Client: The target is a ferrous iron transporter FeoA-like domain-containing protein from Eubacteriales, possibly a single domain of it: MNRPLSSIKKGSVVYIQNIESCSQCKHHLEEMGFIPGTPVEVCRCCNKGPLVVAIRGGKIMLGQEMARHIMVK

The starting nanobody, numbered sequentially along its chain, is: EVQLVESGGGLVQAGGSLRLSCAASGFTVSDADITWYRQAPGKEREWVAAILPTDGEFYADSVKGRFTISRDNSKNTVYLQMNSLKPEDTAVYYCNVFVYTRSGVGNEYWGQGTQVTVSS

Structure prediction before any mutation:
Amino acid sequence: MNRPLSSIKKGSVVYIQNIESCSQCKHHLEEMGFIPGTPVEVCRCCNKGPLVVAIRGGKIMLGQEMARHIMVK
Amino acid sequence: EVQLVESGGGLVQAGGSLRLSCAASGFTVSDADITWYRQAPGKEREWVAAILPTDGEFYADSVKGRFTISRDNSKNTVYLQMNSLKPEDTAVYYCNVFVYTRSGVGNEYWGQGTQVTVSS
């Protein structure tokens, strides 16, 4: 079941499926490594606050706006 | 070398104001994801405010309407304006920054923190 990355709890590892409803931000997110099949660990999250995720051996901070477009399983 | 130096903390009476500064070197603040966190004694560190290029400014519910995050690119400095301070705002305030490599992978940096104490 695909869920938005913004809904994933701290400590979970999920896999990128696609980027929805943001054609212009899709390119930006893919350059950052959010491409299908890539594992992502949610390192920090909080209600309405930014997420910190581990991807490609590094960490990225994402706002809720960007994270809600990234679908994972 | 990336460095973050917080300043502007101190003792203030309830209802007062303080402006915290986070002076950055080794990167340009306009390109970075910047967050203020705070930690009260015996509690977990919590986010307070963020300014991200992708999402703009946003705030924790407990400070919305009272705190304002901003940056001054000419001084390479981020600010947290804190108005209508309450005793529950007492904490060490930390500046947090992600600086991204050309490949898009971020390195996280923390300042040493600045103490804010709000007395009744």

Consultant: Every effect I describe rests on a model's assessment of a predicted interface, so structures and outcomes alike are computed rather than measured.

Client: We are deciding which designs to keep. Should the D55Y variant bind worse than the starting design, our first reference?

Consultant: Yes, it is predicted to bind far worse. D55, in the binder's CDR2, rests against target G63 and hydrogen bonds to the backbone of target E65. With tyrosine, the model finds no reliable placement. A bulky ring is probably a poor substitute for a carboxylate beside that backbone.

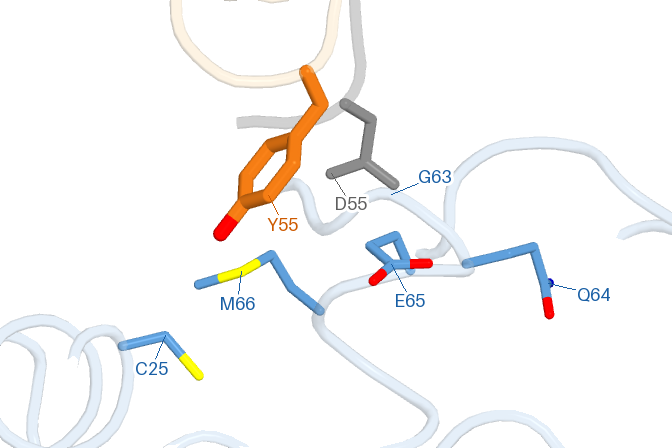
D55Y overlaid on the reference pose near target G63, E65 and M66, with the old side chain gray, the new one orange and target residues blue. Each close-up shows one of several predicted models, with close polar atoms joined by dashes; some don't hold up in repeat predictions, and the text doesn't count them.

Client: Is the nanobody a worse binder after D55N with N96F?

Consultant: Yes, its predicted binding is much worse, and its pose becomes uncertain. Asparagine keeps the size of D55 but removes the charge. In CDR3, N96 only grazes target R44 and M61, and phenylalanine adds bulk there. Either mutation could be responsible.

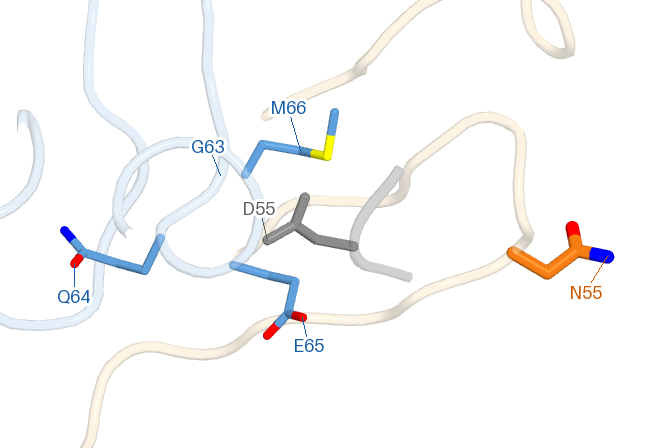
D55N overlaid on the reference pose beside target G63, Q64, E65 and M66.

Client: Tell me whether F98D with E108D gains or loses affinity.

Consultant: It loses a great deal of predicted affinity. In the reference CDR3, F98 lies against target strand residues V52, K59, I60 and M61, while E108 forms a salt bridge with target R44. The variant has no dependable pose. Placing a charge on a largely hydrophobic patch and shortening the bridging acid could both hurt.

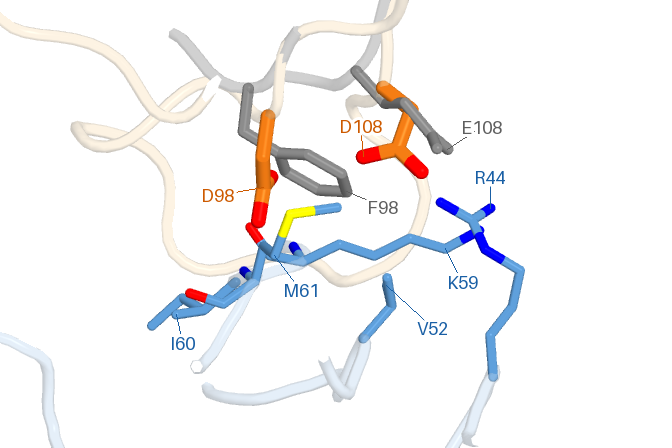
F98D and E108D overlaid on the reference pose near target R44, V52, K59 and M61.

Client: Is D55N with Y100S harmful or helpful to the complex?

Consultant: Very harmful in the model, which cannot settle on a placement. Y100 in CDR3 normally touches target I60 and hydrogen bonds to the backbone of target M61. Serine keeps a hydroxyl but lacks the ring's surface and reach. Since D55 also loses its charge, the blame cannot be divided.

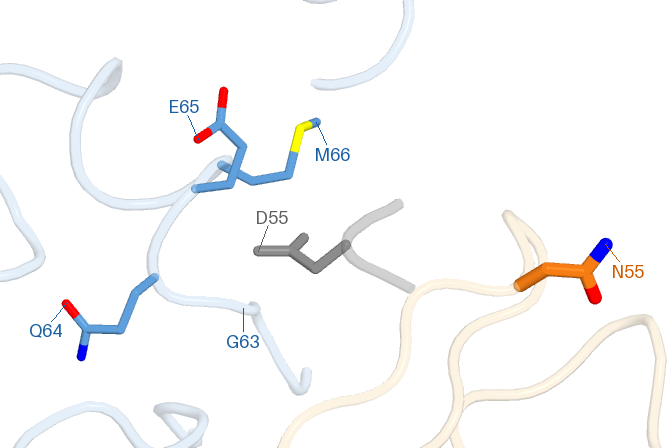
D55N overlaid on the reference pose, with target G63 through M66.

Client: Should F98S be considered a gain-of-binding variant?

Consultant: No, it is expected to lose binding heavily, with no trustworthy pose. This mutation isolates binder position 98. A small polar serine presumably cannot cover target V52, M61 and the hydrocarbon stem of K59 as the ring does.

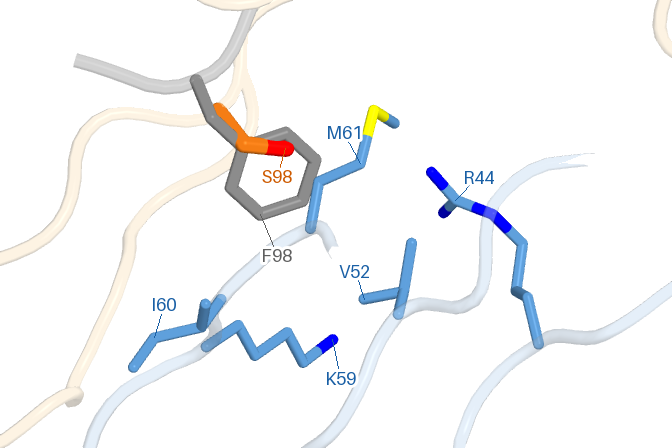
F98S overlaid on the reference pose against target V52, K59, I60 and M61.

Client: Should E108D alone bind worse than the reference?

Consultant: Yes, far worse by prediction. The charge is unchanged, but the side chain is one carbon shorter, and the docking becomes uncertain. I infer that the salt bridge to target R44 needs glutamate's reach.

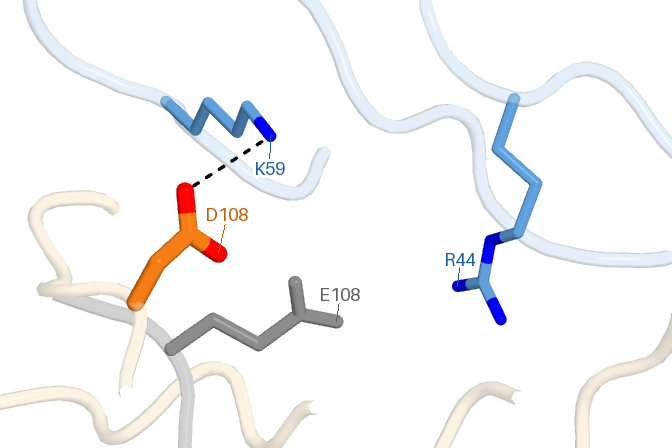
E108D beside target R44 and K59.

Client: Is the binder worse after T35M with V105W?

Consultant: Yes, modelled binding is much worse. T35 in CDR1 touches target M61, and V105 in CDR3 sits against target G58. Both replacements are larger and may crowd these strand residues, but with paired mutations and no reliable pose, I cannot single either out.

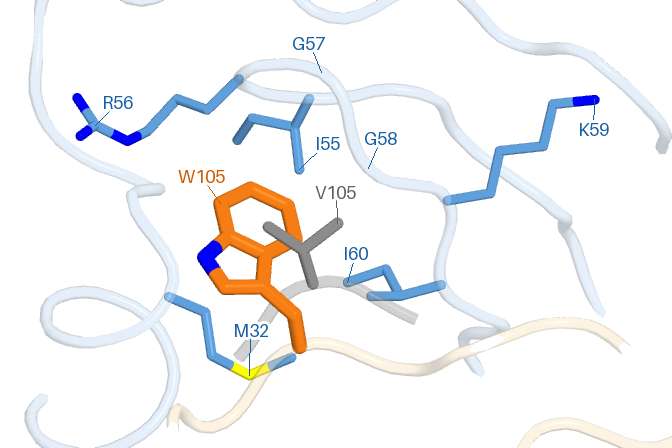
V105W near target M32, R56, G58 and I60.

Client: Does G106E with E108D gain or lose affinity?

Consultant: It loses predicted affinity sharply. G106 in CDR3 makes a backbone-to-backbone hydrogen bond with target K59, and the variant's placement is too uncertain to show whether that survives. E108D is already very damaging alone, so this says little about G106E.

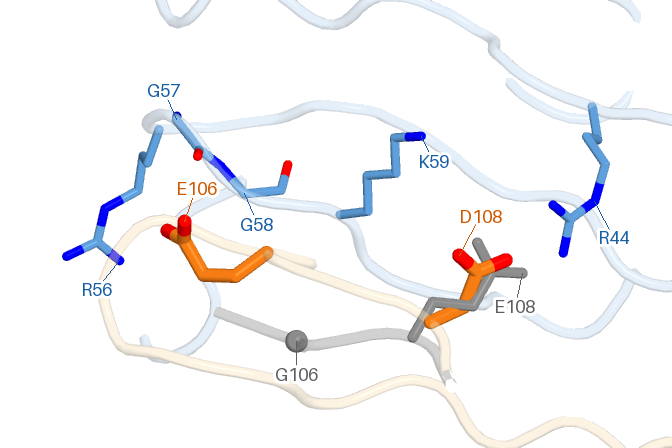
G106E and E108D overlaid on the reference pose near target R44, G58 and K59.

Client: Is F98V harmful or helpful?

Consultant: Harmful in the prediction, though less so than serine. Valine keeps the hydrophobic character that suits target V52 and M61, but it may be too short to fill the space against them. No convincing pose emerges to confirm this.

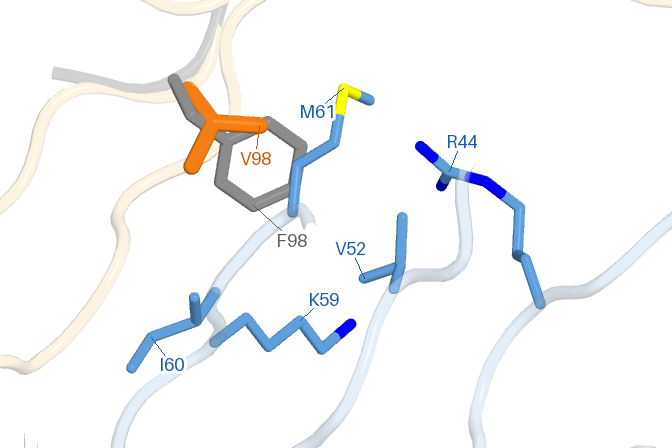
F98V overlaid on the reference pose against target V52, K59 and M61.

Client: Does T54F count as a gain-of-binding variant?

Consultant: Yes, it is predicted to gain binding. T54 in CDR2 touches target M66, while phenylalanine keeps that contact and also reaches target H28. The ring probably covers these helical residues more fully, outweighing the loss of binder V105's contact with target G58. T54F is carried forward in the new reference.

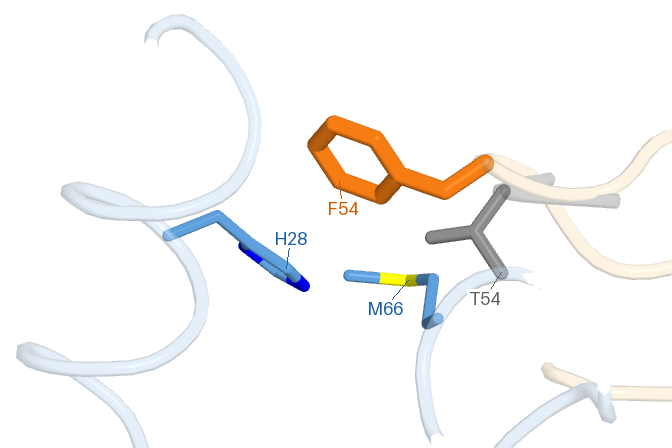
T54F with target H28 and M66.

Client: Should Y100V bind worse than this new reference?

Consultant: Yes, it is expected to bind far worse, and the model cannot place it securely. Valine is hydrophobic, but its side chain cannot replace tyrosine's hydrogen bond to the backbone of target M61, and it may fall short of target I60. Hydrophobicity alone seems insufficient here.

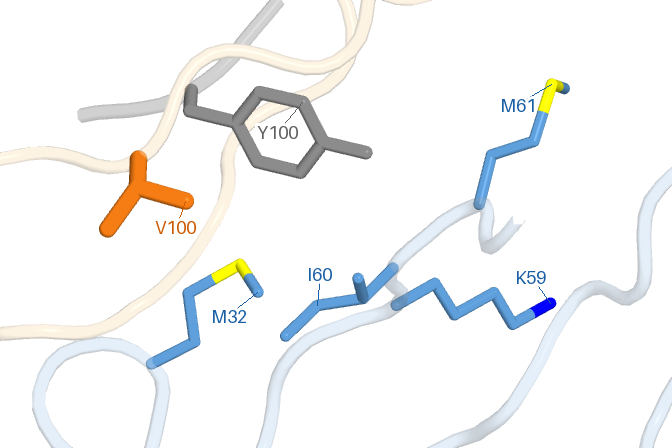
Y100V near target M32, I60 and M61.

Client: Is the nanobody a worse binder after G106Q?

Consultant: Yes, computed binding is worse. In place of glycine's backbone bond to target K59, glutamine contacts target I60 and hydrogen bonds to the backbone of target M61. Binder Y100 loses those very interactions. The new side chain appears to displace a useful neighbour, so its contacts bring no net benefit.

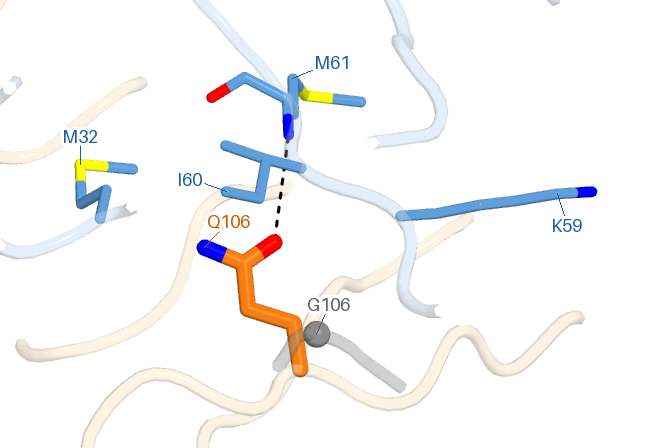
G106Q beside target K59, I60 and M61.

Client: Tell me whether F98Y with Y100L gains or loses affinity.

Consultant: It suffers a large predicted loss and has no settled pose. F98Y adds a hydroxyl at the patch formed by target V52, K59 and M61, while Y100L removes the hydroxyl that bonds to the backbone of target M61. The Y100V result makes the second mutation suspect, but neither is isolated.

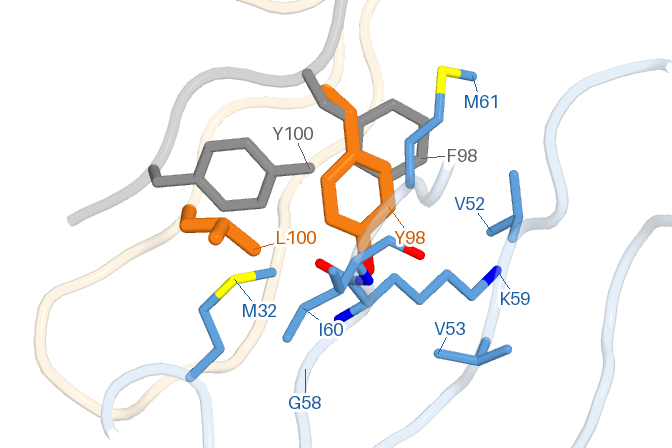
F98Y and Y100L overlaid on the reference pose near target V52, K59, I60 and M61.

Client: Is D55E harmful or helpful to the complex?

Consultant: Helpful, according to the model. In the current reference, D55 simply rests against target G63. Glutamate touches both G63 and M66 on the target and hydrogen bonds to their backbones, although binder F58 loses contact with target G49. The extra carbon probably brings the same charge into better bonding range. D55E joins T54F in the reference.

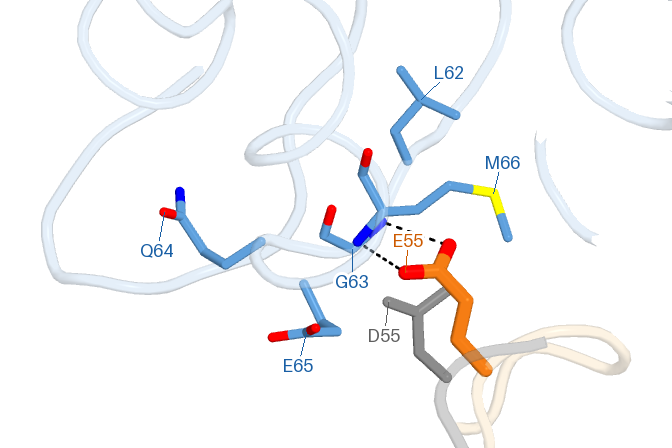
D55E alongside target L62 through M66.

Client: Should F98I with G104N be considered a gain-of-binding variant?

Consultant: Yes, it gains predicted binding. Isoleucine keeps the ring's contacts with target V52, K59 and M61, so an aromatic side chain is not essential in this setting. In CDR3, G104 only brushes target I60, whereas asparagine hydrogen bonds to the backbone of target E31, lies against target M32 and uses its own backbone to bond with target R56.

Elsewhere, binder E108 gains contact with target K59, while binder W47 and E55 stop resting against target K48 and G63, respectively. The new N104 interactions are a plausible explanation, but neither mutation appears alone, so neither gets the credit. Both enter the reference.

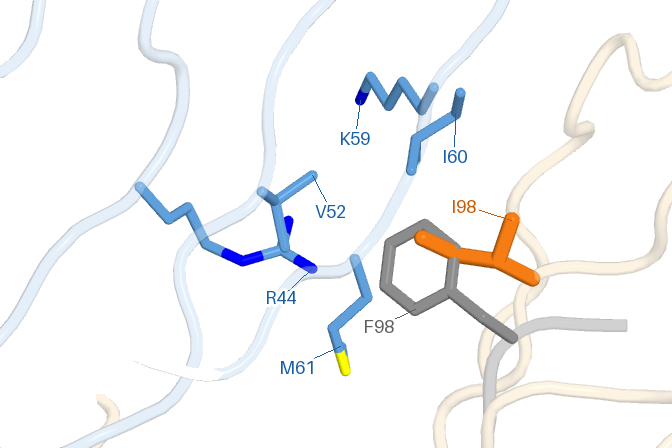
F98I against target V52, K59, I60 and M61.

Client: Should L52D bind worse than the updated reference?

Consultant: Yes, far worse in the prediction. L52 in CDR2 nestles against target M61 and L62, while aspartate makes no consistent contact. Nearby, binder F54 loses target H28 and M66, and binder E55 loses its bond to the backbone of target G63. A new contact between binder Y37 and target R44 does not compensate. A charge facing this hydrophobic patch seems to loosen the surrounding loop.

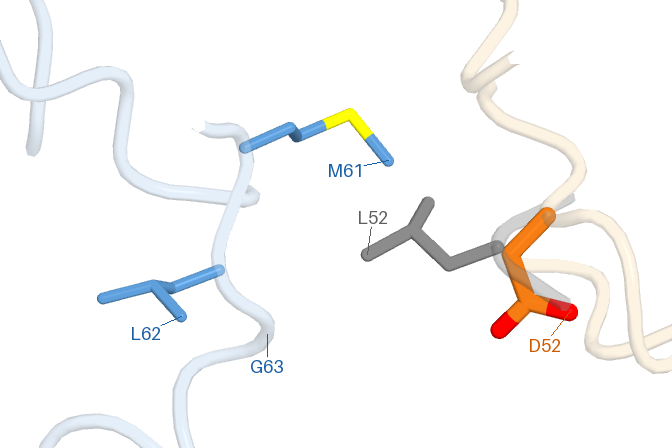
L52D beside target M61, L62 and G63.

Client: Is the binder worse after A50L?

Consultant: Yes, its expected binding is much worse. A50 in CDR2 only skims target P50, whereas leucine meets target R44 in a different binding pose. The likely reason is that the original arrangement has no room for the larger side chain. A light contact need not mean there is a cavity to fill.

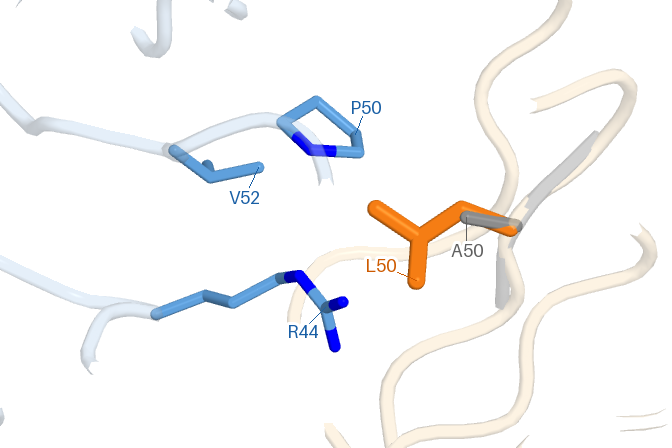
A50L near target R44, P50 and V52, with the reference binder overlaid on the new pose.

Client: Which design is best overall?

Consultant: The one carrying T54F, D55E, F98I and G104N. It is predicted to bind far better than the start, and its interface is modelled with confidence. Its sequence is: EVQLVESGGGLVQAGGSLRLSCAASGFTVSDADITWYRQAPGKEREWVAAILPFEGEFYADSVKGRFTISRDNSKNTVYLQMNSLKPEDTAVYYCNVIVYTRSNVGNEYWGQGTQVTVSS

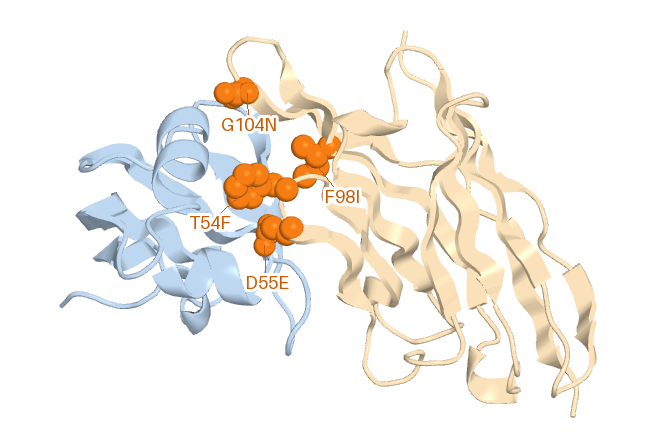
The whole final complex, with the target pale blue, the binder pale orange and the side chains from T54F, D55E, F98I and G104N as orange spheres.

Client: What does this target want from a binder?

Consultant: The predictions favor hydrophobic cover over its strands, centred on target M61. Binder L52 lies on target M61 and L62, and binder I98 on target V52, K59 and M61. Position 98 seems to need a sizeable nonpolar side chain, either phenylalanine or, alongside N104, isoleucine. At position 100 they favor tyrosine, which both covers target M32 and I60 and bonds to the backbone of target M61.

Around that core, they favor reach: an aromatic F54 against target C25, H28 and M66, glutamate at 55 for the backbone of target G63, and glutamate at 108 for salt bridges with target R44 and K59. Glycine at 106 preserves backbone pairing with target K59, and N104 engages target E31, M32 and R56, though its separate contribution is unknown. The framework also takes part, with W47 on the target's C46, G49 and P50 loop, Y37 bonding to target R44 and D61 pairing with target K48.

They argue against aspartate at binder position 52, tyrosine at 55, small side chains at 98, losing the tyrosine at 100, shortening the acid at 108, and adding bulk at 50 or 106.